The target is an HTH marR-type domain-containing protein from Geobacteraceae: MWKQGEPRLDNSLDFNLVKVVNKLRCQIGRELKHLDITSEQWGVLARLWEQDGLNQKELAEKLLKDQANTTRILDKLVKKGWVQRVDALNDRRAYLIYLTDEGKRIVQEAYPLVFTVKDKVAKGFTDLEIESLKAMLNRVLQNLG

The starting design is a 63-residue minibinder: SSSQSEGEVAFILFKVFNEYLPKSLEEVIEKAREYGVSPESVRSFARKNFDNPDAFLKFFSKR

In silico complex, binder last:
């Protein structure tokens, strides 16, 4: 028997995923505010810490963002002196993206604060529950291709 | 021993890698202990956040 009335969108899986992501971004942004790092900027910096020397398309793909959004964020990070674009030797129209020395320094200051947020995310879960949650999230990612 | 927060452990690990450039998990544990981080905290941090010791070492070895 179907209820007449407003749908319960706030109880759907996709709305709950959005709420978690927004909350997480908010928490990261709060922790990094005194370093003048936004949660979007952190996403880029963290990716470059793991693997720099990517071109902008590759970086956007790893961030799961479109290239225009990625370019906007990169321009701000370059202006801050944390990121630099370097000409690709074998492709004159491509830039490779690197952390600067100052970018590496700011990332090392930021990571301990981000790990504090990771503590909050996992609070009260067993290791088994975390592994199960990660597996279910990976299944969702697979469904979305 | 008591658990230490992942933020506290990460802070010390960046200090250890900047000062000593350790090449093994055992060396990291030894140096982190000098900063008051227990071996259990380092092992737990590494297992929870990285697939294997090499991934852990590579992550912190960036200069």
């Amino acid at each position: 028997m179907w209820k007449q009335g407003e749908p319960r969108l706030d109880n759907s899986l996709d709305f709950n995923l959005v709420k978690v992501v927004n909350k997480l971004r908010c928490q990261i942004g709060r922790e990094l505010k005194h370093l003048d790092i936004t949660s979007e900027q952190w996403g880029v910096l963290a990716r470059l810490w793991e693997q720099d020397g990517l071109n902008q398309k590759e970086l956007a793909e790893k961030l799961l963002k479109d290239q225009a959004n990625t370019t906007r964020i990169l321009d701000k990070l370059v202006k801050k002196g944390w990121v630099q674009r370097v000409d690709a030797l074998n492709d004159r129209r491509a830039y490779l993206i690197y952390l600067t020395d100052e970018g590496k320094r700011i990332v090392q200051e930021a990571y301990p604060l981000v790990f504090t947020v990771k503590d909050k995310v996992a609070k009260g879960f067993t290791d088994l529950e975390i592994e199960s949650l990660k597996a279910m999230l990976n299944r969702v990612l697979q469904n979305l291709g | 021993s008591s658990s230490q927060s992942e933020g506290e452990v990460a802070f010390i690990l960046f200090k250890v890698f900047n000062e000593y450039l350790p090449k093994s998990l055992e060396e990291v544990i030894e140096k982190a202990r000098e900063y008051g981080v227990s071996p259990e905290s380092v092992r737990s941090f590494a297992r929870k956040n990285f697939d294997n010791p090499d991934a852990f070492l590579k992550f912190f070895s960036k200069r």

The site is helical, with a nonpolar patch made of target W49, Y111, P112 and F115, bordered by polar Q108, K118 and D119. The binder lays its first helix across it, using E6, A10, F11, F14 and N18. Its third helix adds F45 and N49, while F59 on the fourth and K62 in the tail meet target W49. All structures and outcomes here are computed, so each verdict reflects a predicted interface rather than a measured affinity.

## Design 1: S2K

S2K is predicted to be harmless but brings no gain, so the start remains the running best. Binder position 2 lies in the N-terminal loop, where neither serine nor the longer, positive lysine keeps a contact with the target.

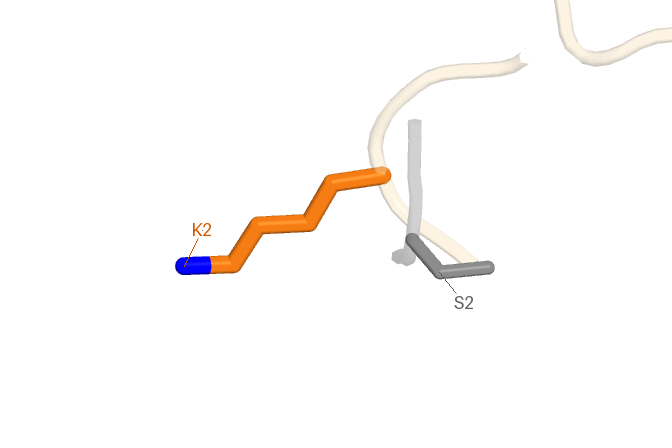
S2K, with the old side chain gray and the new one orange; target residues, blue in other close-ups, are too distant to appear. These views use one predicted model apiece and draw its polar contacts as dashes; the text follows the consensus of the predictions, so the two can differ.

## Design 2: F14Q + N49H + K62R

F14Q + N49H + K62R gives a large predicted loss. In the running best, binder F14 rests against target W49, Q108, Y111 and P112. Binder N49 touches target F115 and hydrogen-bonds to K118, and binder K62 lies on target W49 and bonds to the E50 backbone. The variant cannot be placed reliably. Trading an aromatic ring for polar glutamine is a plausible cause, but the three edits are not separated here.

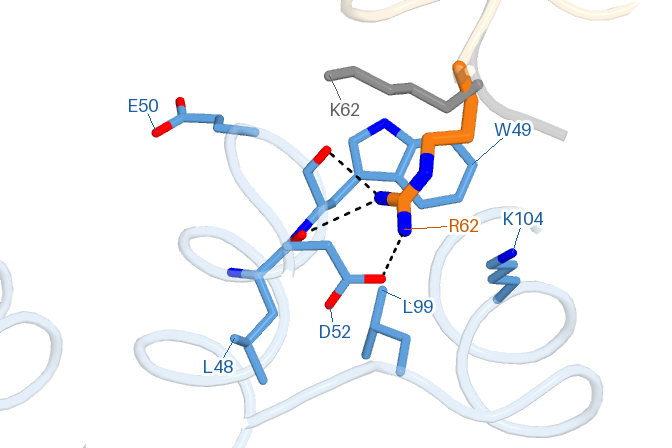
K62R, with target W49, E50, D52 and K104.

## Design 3: F14L

F14L alone is predicted to impair binding severely. Leucine keeps this first-helix position hydrophobic, yet no convincing complex forms in the model. Hydrophobicity is apparently not enough: a smaller, branched side chain probably cannot span target W49, Y111 and P112 as the flat ring does.

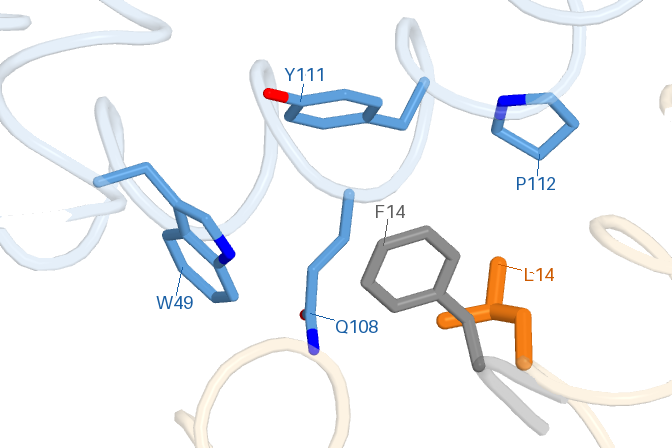
F14L among target W49, Q108, Y111 and P112.

## Design 4: F11K + Y20S

F11K + Y20S is predicted to improve binding and becomes the running best. Binder K11 leans on target P112 as phenylalanine did, presumably through its methylene groups, with its charge free to face water. Binder loop position 20 has no lasting target contact with either residue, and binder F59 picks up a contact with target E50. Neither edit can be credited alone.

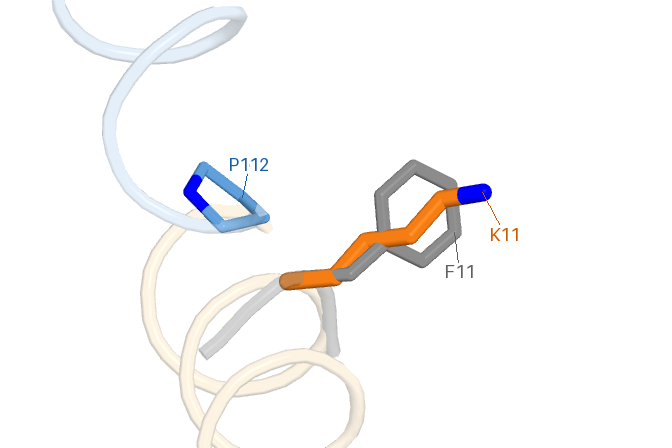
F11K beside target P112.

## Design 5: K11Y + N49D

Predicted affinity is lower with K11Y + N49D. Tyrosine preserves the contact with target P112, while binder position 49, on the third helix, trades its packing against target F115 for a salt bridge to K118. The ion pair may not repay the lost packing and the cost of desolvating a carboxylate, or the fault may lie in replacing the lysine.

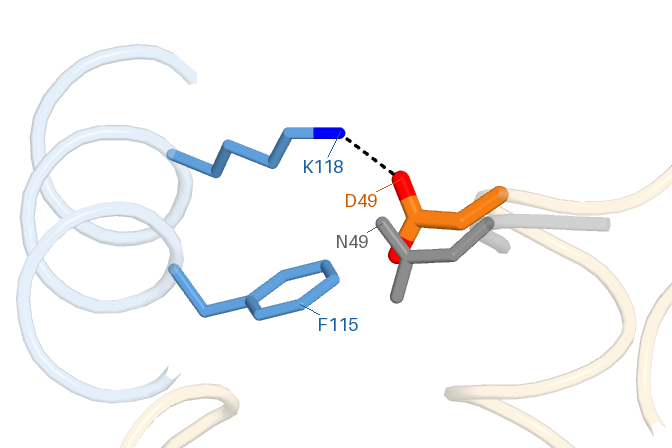
N49D with target F115 and K118.

## Design 6: E6D + F59L + K62W

E6D + F59L + K62W makes a much poorer predicted binder, with no dependable binding mode. Both ends of the interface change. Binder E6, which touches target F115 and D119, is shortened. Binder F59 loses the ring that lies against target W49, E50 and Y111, and a bulky indole replaces the lysine that bonds to the E50 backbone. Any of these could contribute.

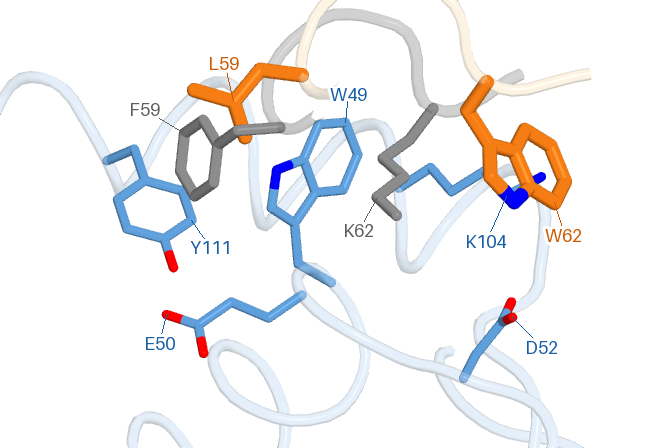
F59L and K62W near target W49, E50, K104 and Y111.

## Design 7: G7V

G7V is predicted to be harmful. This first-helix glycine only grazes target P112, F115, T116 and D119. Valine settles against P112, and binder F50 and F59 reach target F115. However, binder E6 loses its backbone hydrogen bond to target D119, binder A10 leaves target F115, and binder F59 leaves target E50. The branched side chain seems to prop the helix away from a surface that glycine lets it approach closely.

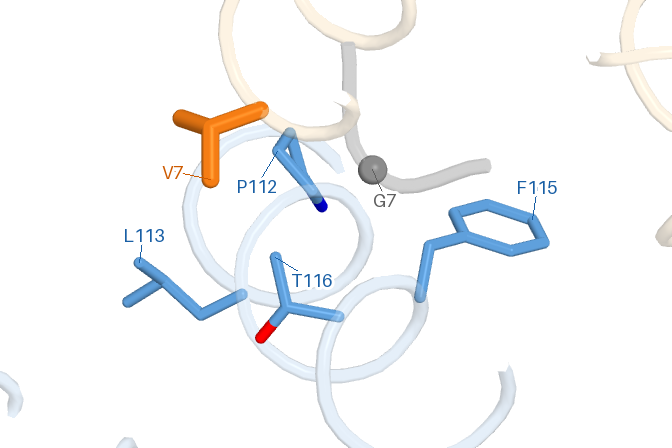
G7V facing target P112, L113, F115 and T116.

## Design 8: F14L + F59M

With F14L + F59M, predicted affinity is far lower, and the binder's placement becomes uncertain. Both rings that meet target W49 and Y111 give way to aliphatic chains. Since F14L is already damaging alone, this says little about methionine at 59.

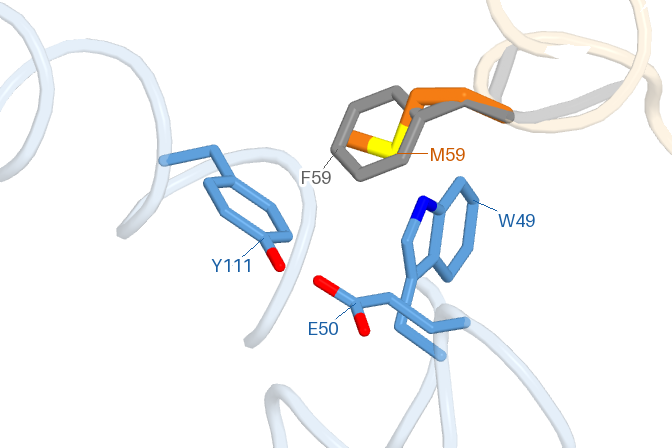
F59M with target W49, E50 and Y111.

## Design 9: A10V + F59D

A large predicted loss follows A10V + F59D, leaving no trustworthy complex to inspect. Binder A10 fits against target P112 and F115, where valine may be too bulky. Aspartate at 59 removes an aromatic surface and would put a negative charge near target E50. Either could account for the result.

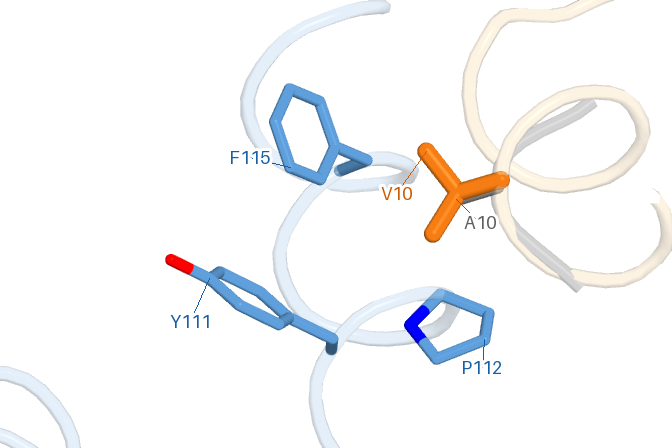
A10V facing target Y111, P112 and F115.

## Design 10: F14L

F14L, now on the binder carrying K11 and S20, is again predicted to be very harmful. The model finds no reliable arrangement, which suggests that those two edits do not relieve the dependence on a ring between target W49 and P112.

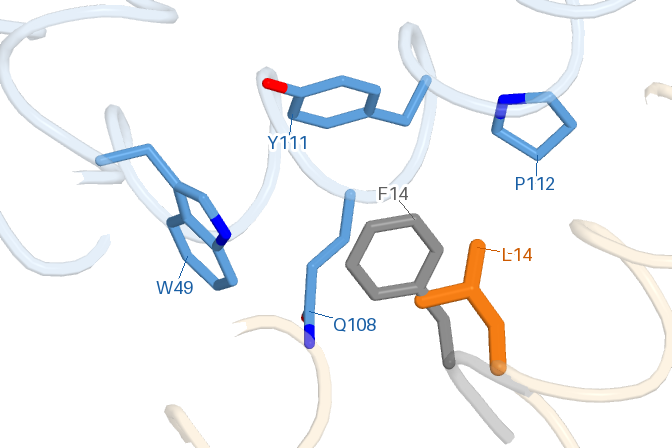
F14L and the surrounding target W49, Q108, Y111 and P112.

## Design 11: E6S

E6S brings a predicted gain and is carried forward. The glutamate, early in the first helix, holds its negative charge close to target D119. Serine keeps the packing against target F115 and the backbone hydrogen bond to D119, and adds another hydrogen bond to that aspartate. Replacing a repelling carboxylate with a small hydroxyl donor is the likely benefit. Farther away, binder F59 exchanges its contact with target E50 for one with F115.

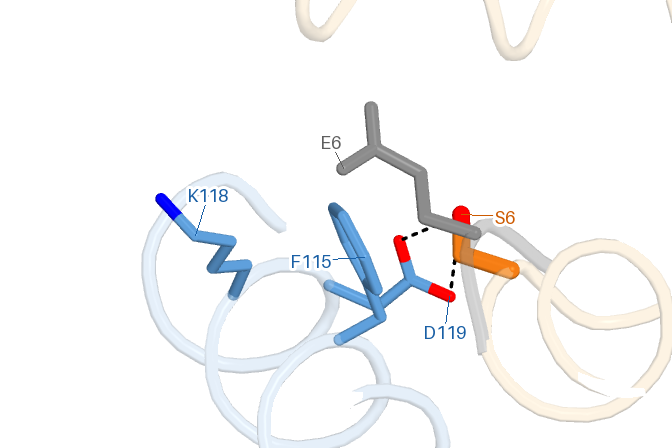
E6S beside target F115, K118 and D119.

## Design 12: F14L + F45L

F14L + F45L is predicted to impair binding greatly, and no well-defined complex emerges. Besides the ring at 14, the binder gives up the third-helix ring that rests on target F115. The earlier F14L results could explain the whole loss, so the importance of binder F45 stays open.

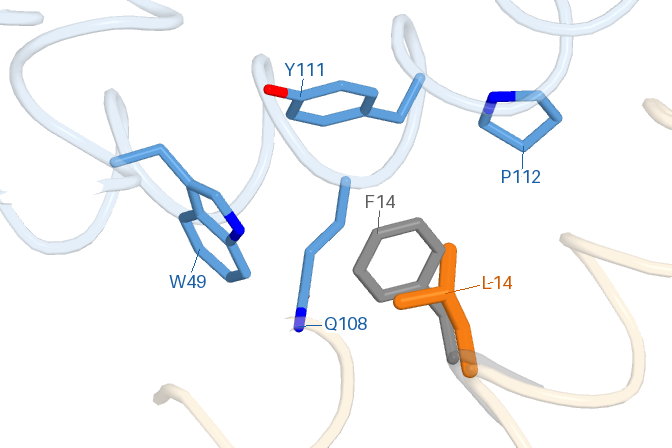
F14L against target W49, Q108, Y111 and P112.

## Design 13: K11E + N49Q

K11E + N49Q yields a poorer predicted binder. Glutamate still touches target P112, and the longer glutamine keeps target F115 while also reaching K118. The contacts therefore do not explain the loss. Reversing the charge at binder position 11 may matter, but that edit is not tested alone.

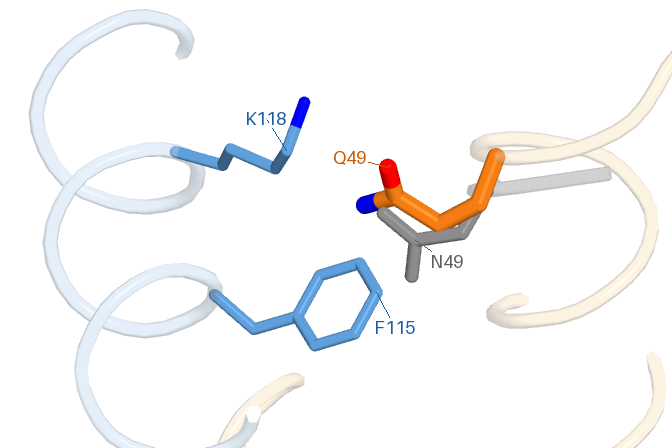
N49Q with target F115 and K118.

## Design 14: G7F + F14M + F59Y

Predicted affinity is much lower after G7F + F14M + F59Y, and the binder shifts on the target. Its F7 touches target P112 and its Y59 adds target Q108 to W49, Y111 and F115, but M14 holds no stable contact. Binder S44, K48 and F50 now meet target D127, K118 and Y111, respectively. Meanwhile, binder A10 and K11 leave target P112, and binder N18 loses its hydrogen bond to target Q108. Bulk at 7 and the missing ring at 14 may together unseat the first helix.

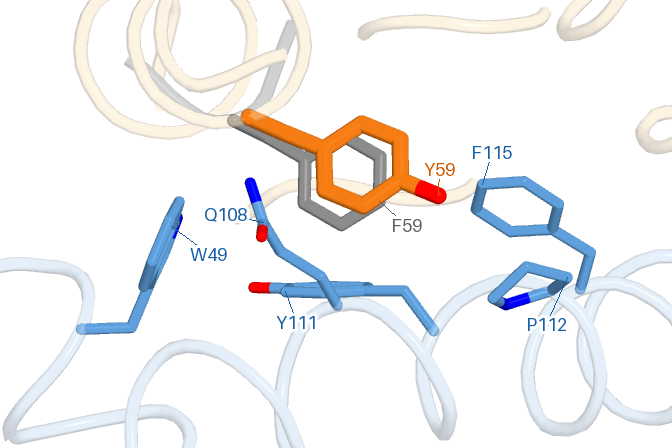
F59Y among target W49, Q108, Y111, P112 and F115.

## Design 15: S3L + E8K + S44E

S3L + E8K + S44E is predicted to be helpful and gives a new running best. These binder positions lie in the N-terminal loop, first helix and third helix, and none holds a target contact before or after. What appears is a salt bridge from binder R47 to target D127. The effect is presumably indirect, perhaps through charge distribution or helix positioning, and cannot be assigned to one edit.

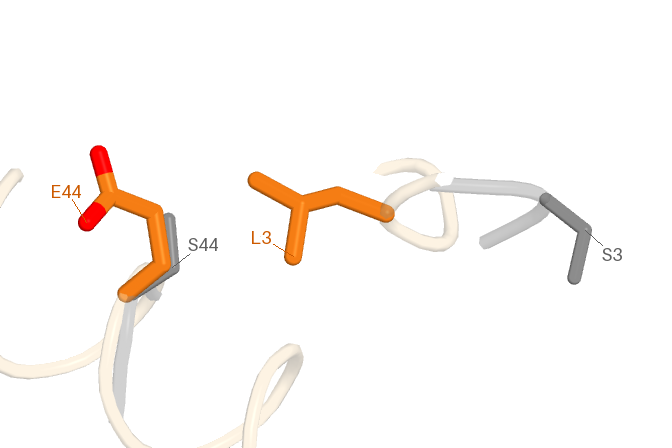
S3L and S44E, with no target residue near enough to draw.

## Design 16: F14L

On this background, F14L is a predicted loss, though less severe than before. Here the complex can be inspected: leucine retains target Q108 and P112 but loses W49 and Y111. That supports the inference that phenylalanine matters because it reaches the target's two aromatic side chains.

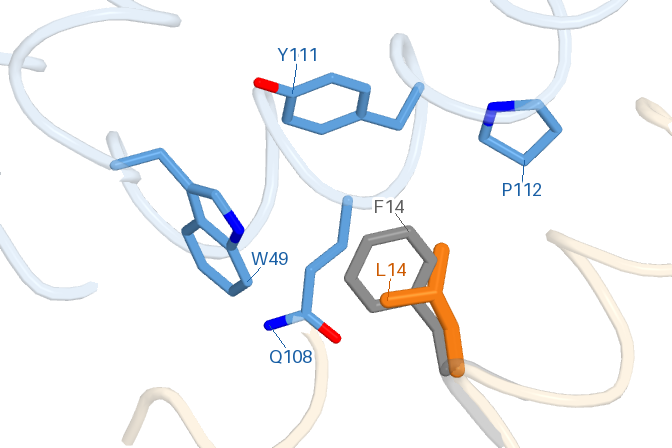
F14L shown with target W49, Q108, Y111 and P112.

## Design 17: N49G + F59D + R63K

N49G + F59D + R63K is predicted to be strongly harmful, with no credible placement of the binder. Glycine removes a side chain that touches target F115 and may loosen the third helix. Aspartate puts a charge where a ring lay against target W49, Y111 and F115. Binder R63 only brushes target K104, making that conservative edit the least likely cause. Both designs containing F59D fare badly, although neither isolates it.

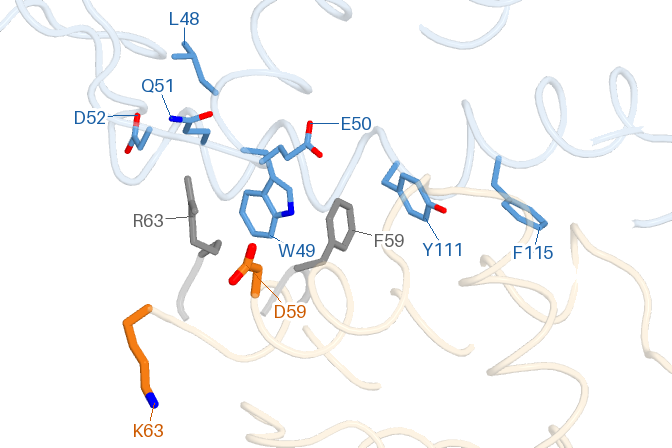
F59D and R63K near target W49, E50, Y111 and F115.

## The overall best

Design 15 is the overall best, carrying S3L + E6S + E8K + F11K + Y20S + S44E: SSLQSSGKVAKILFKVFNESLPKSLEEVIEKAREYGVSPESVREFARKNFDNPDAFLKFFSKR

Its predicted affinity is far higher than that of the start, and its interface is modelled with confidence.

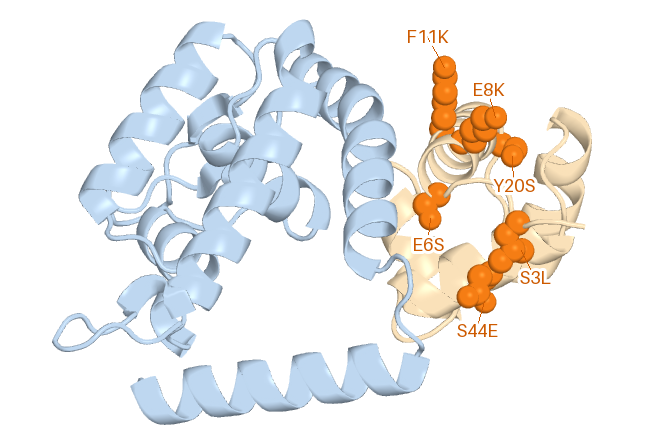
The final complex, with the target pale blue, the binder pale orange and side chains that differ from the start as orange spheres.

## What this target wants

The predictions favor aromatic rings against target W49 and Y111. The clearest case is binder F14, where even leucine is a predicted loss on every background tried. Binder F59 appears to share that role, though it is only ever edited alongside other positions.

They also favor small side chains where the first helix passes target P112, F115 and D119: serine at binder position 6, glycine at 7 and probably alanine at 10. Position 11 needs no ring, since lysine maintains the contact with target P112. Binder F45 and N49 cover target F115, and binder N18 hydrogen-bonds to target Q108. At the rim, positive binder R47 and K48 pair with target D127 and D119, respectively.

The predictions argue against losing the ring at binder position 14, adding bulk at 7 or keeping an acid beside target D119, and, less directly, against aspartate at 59.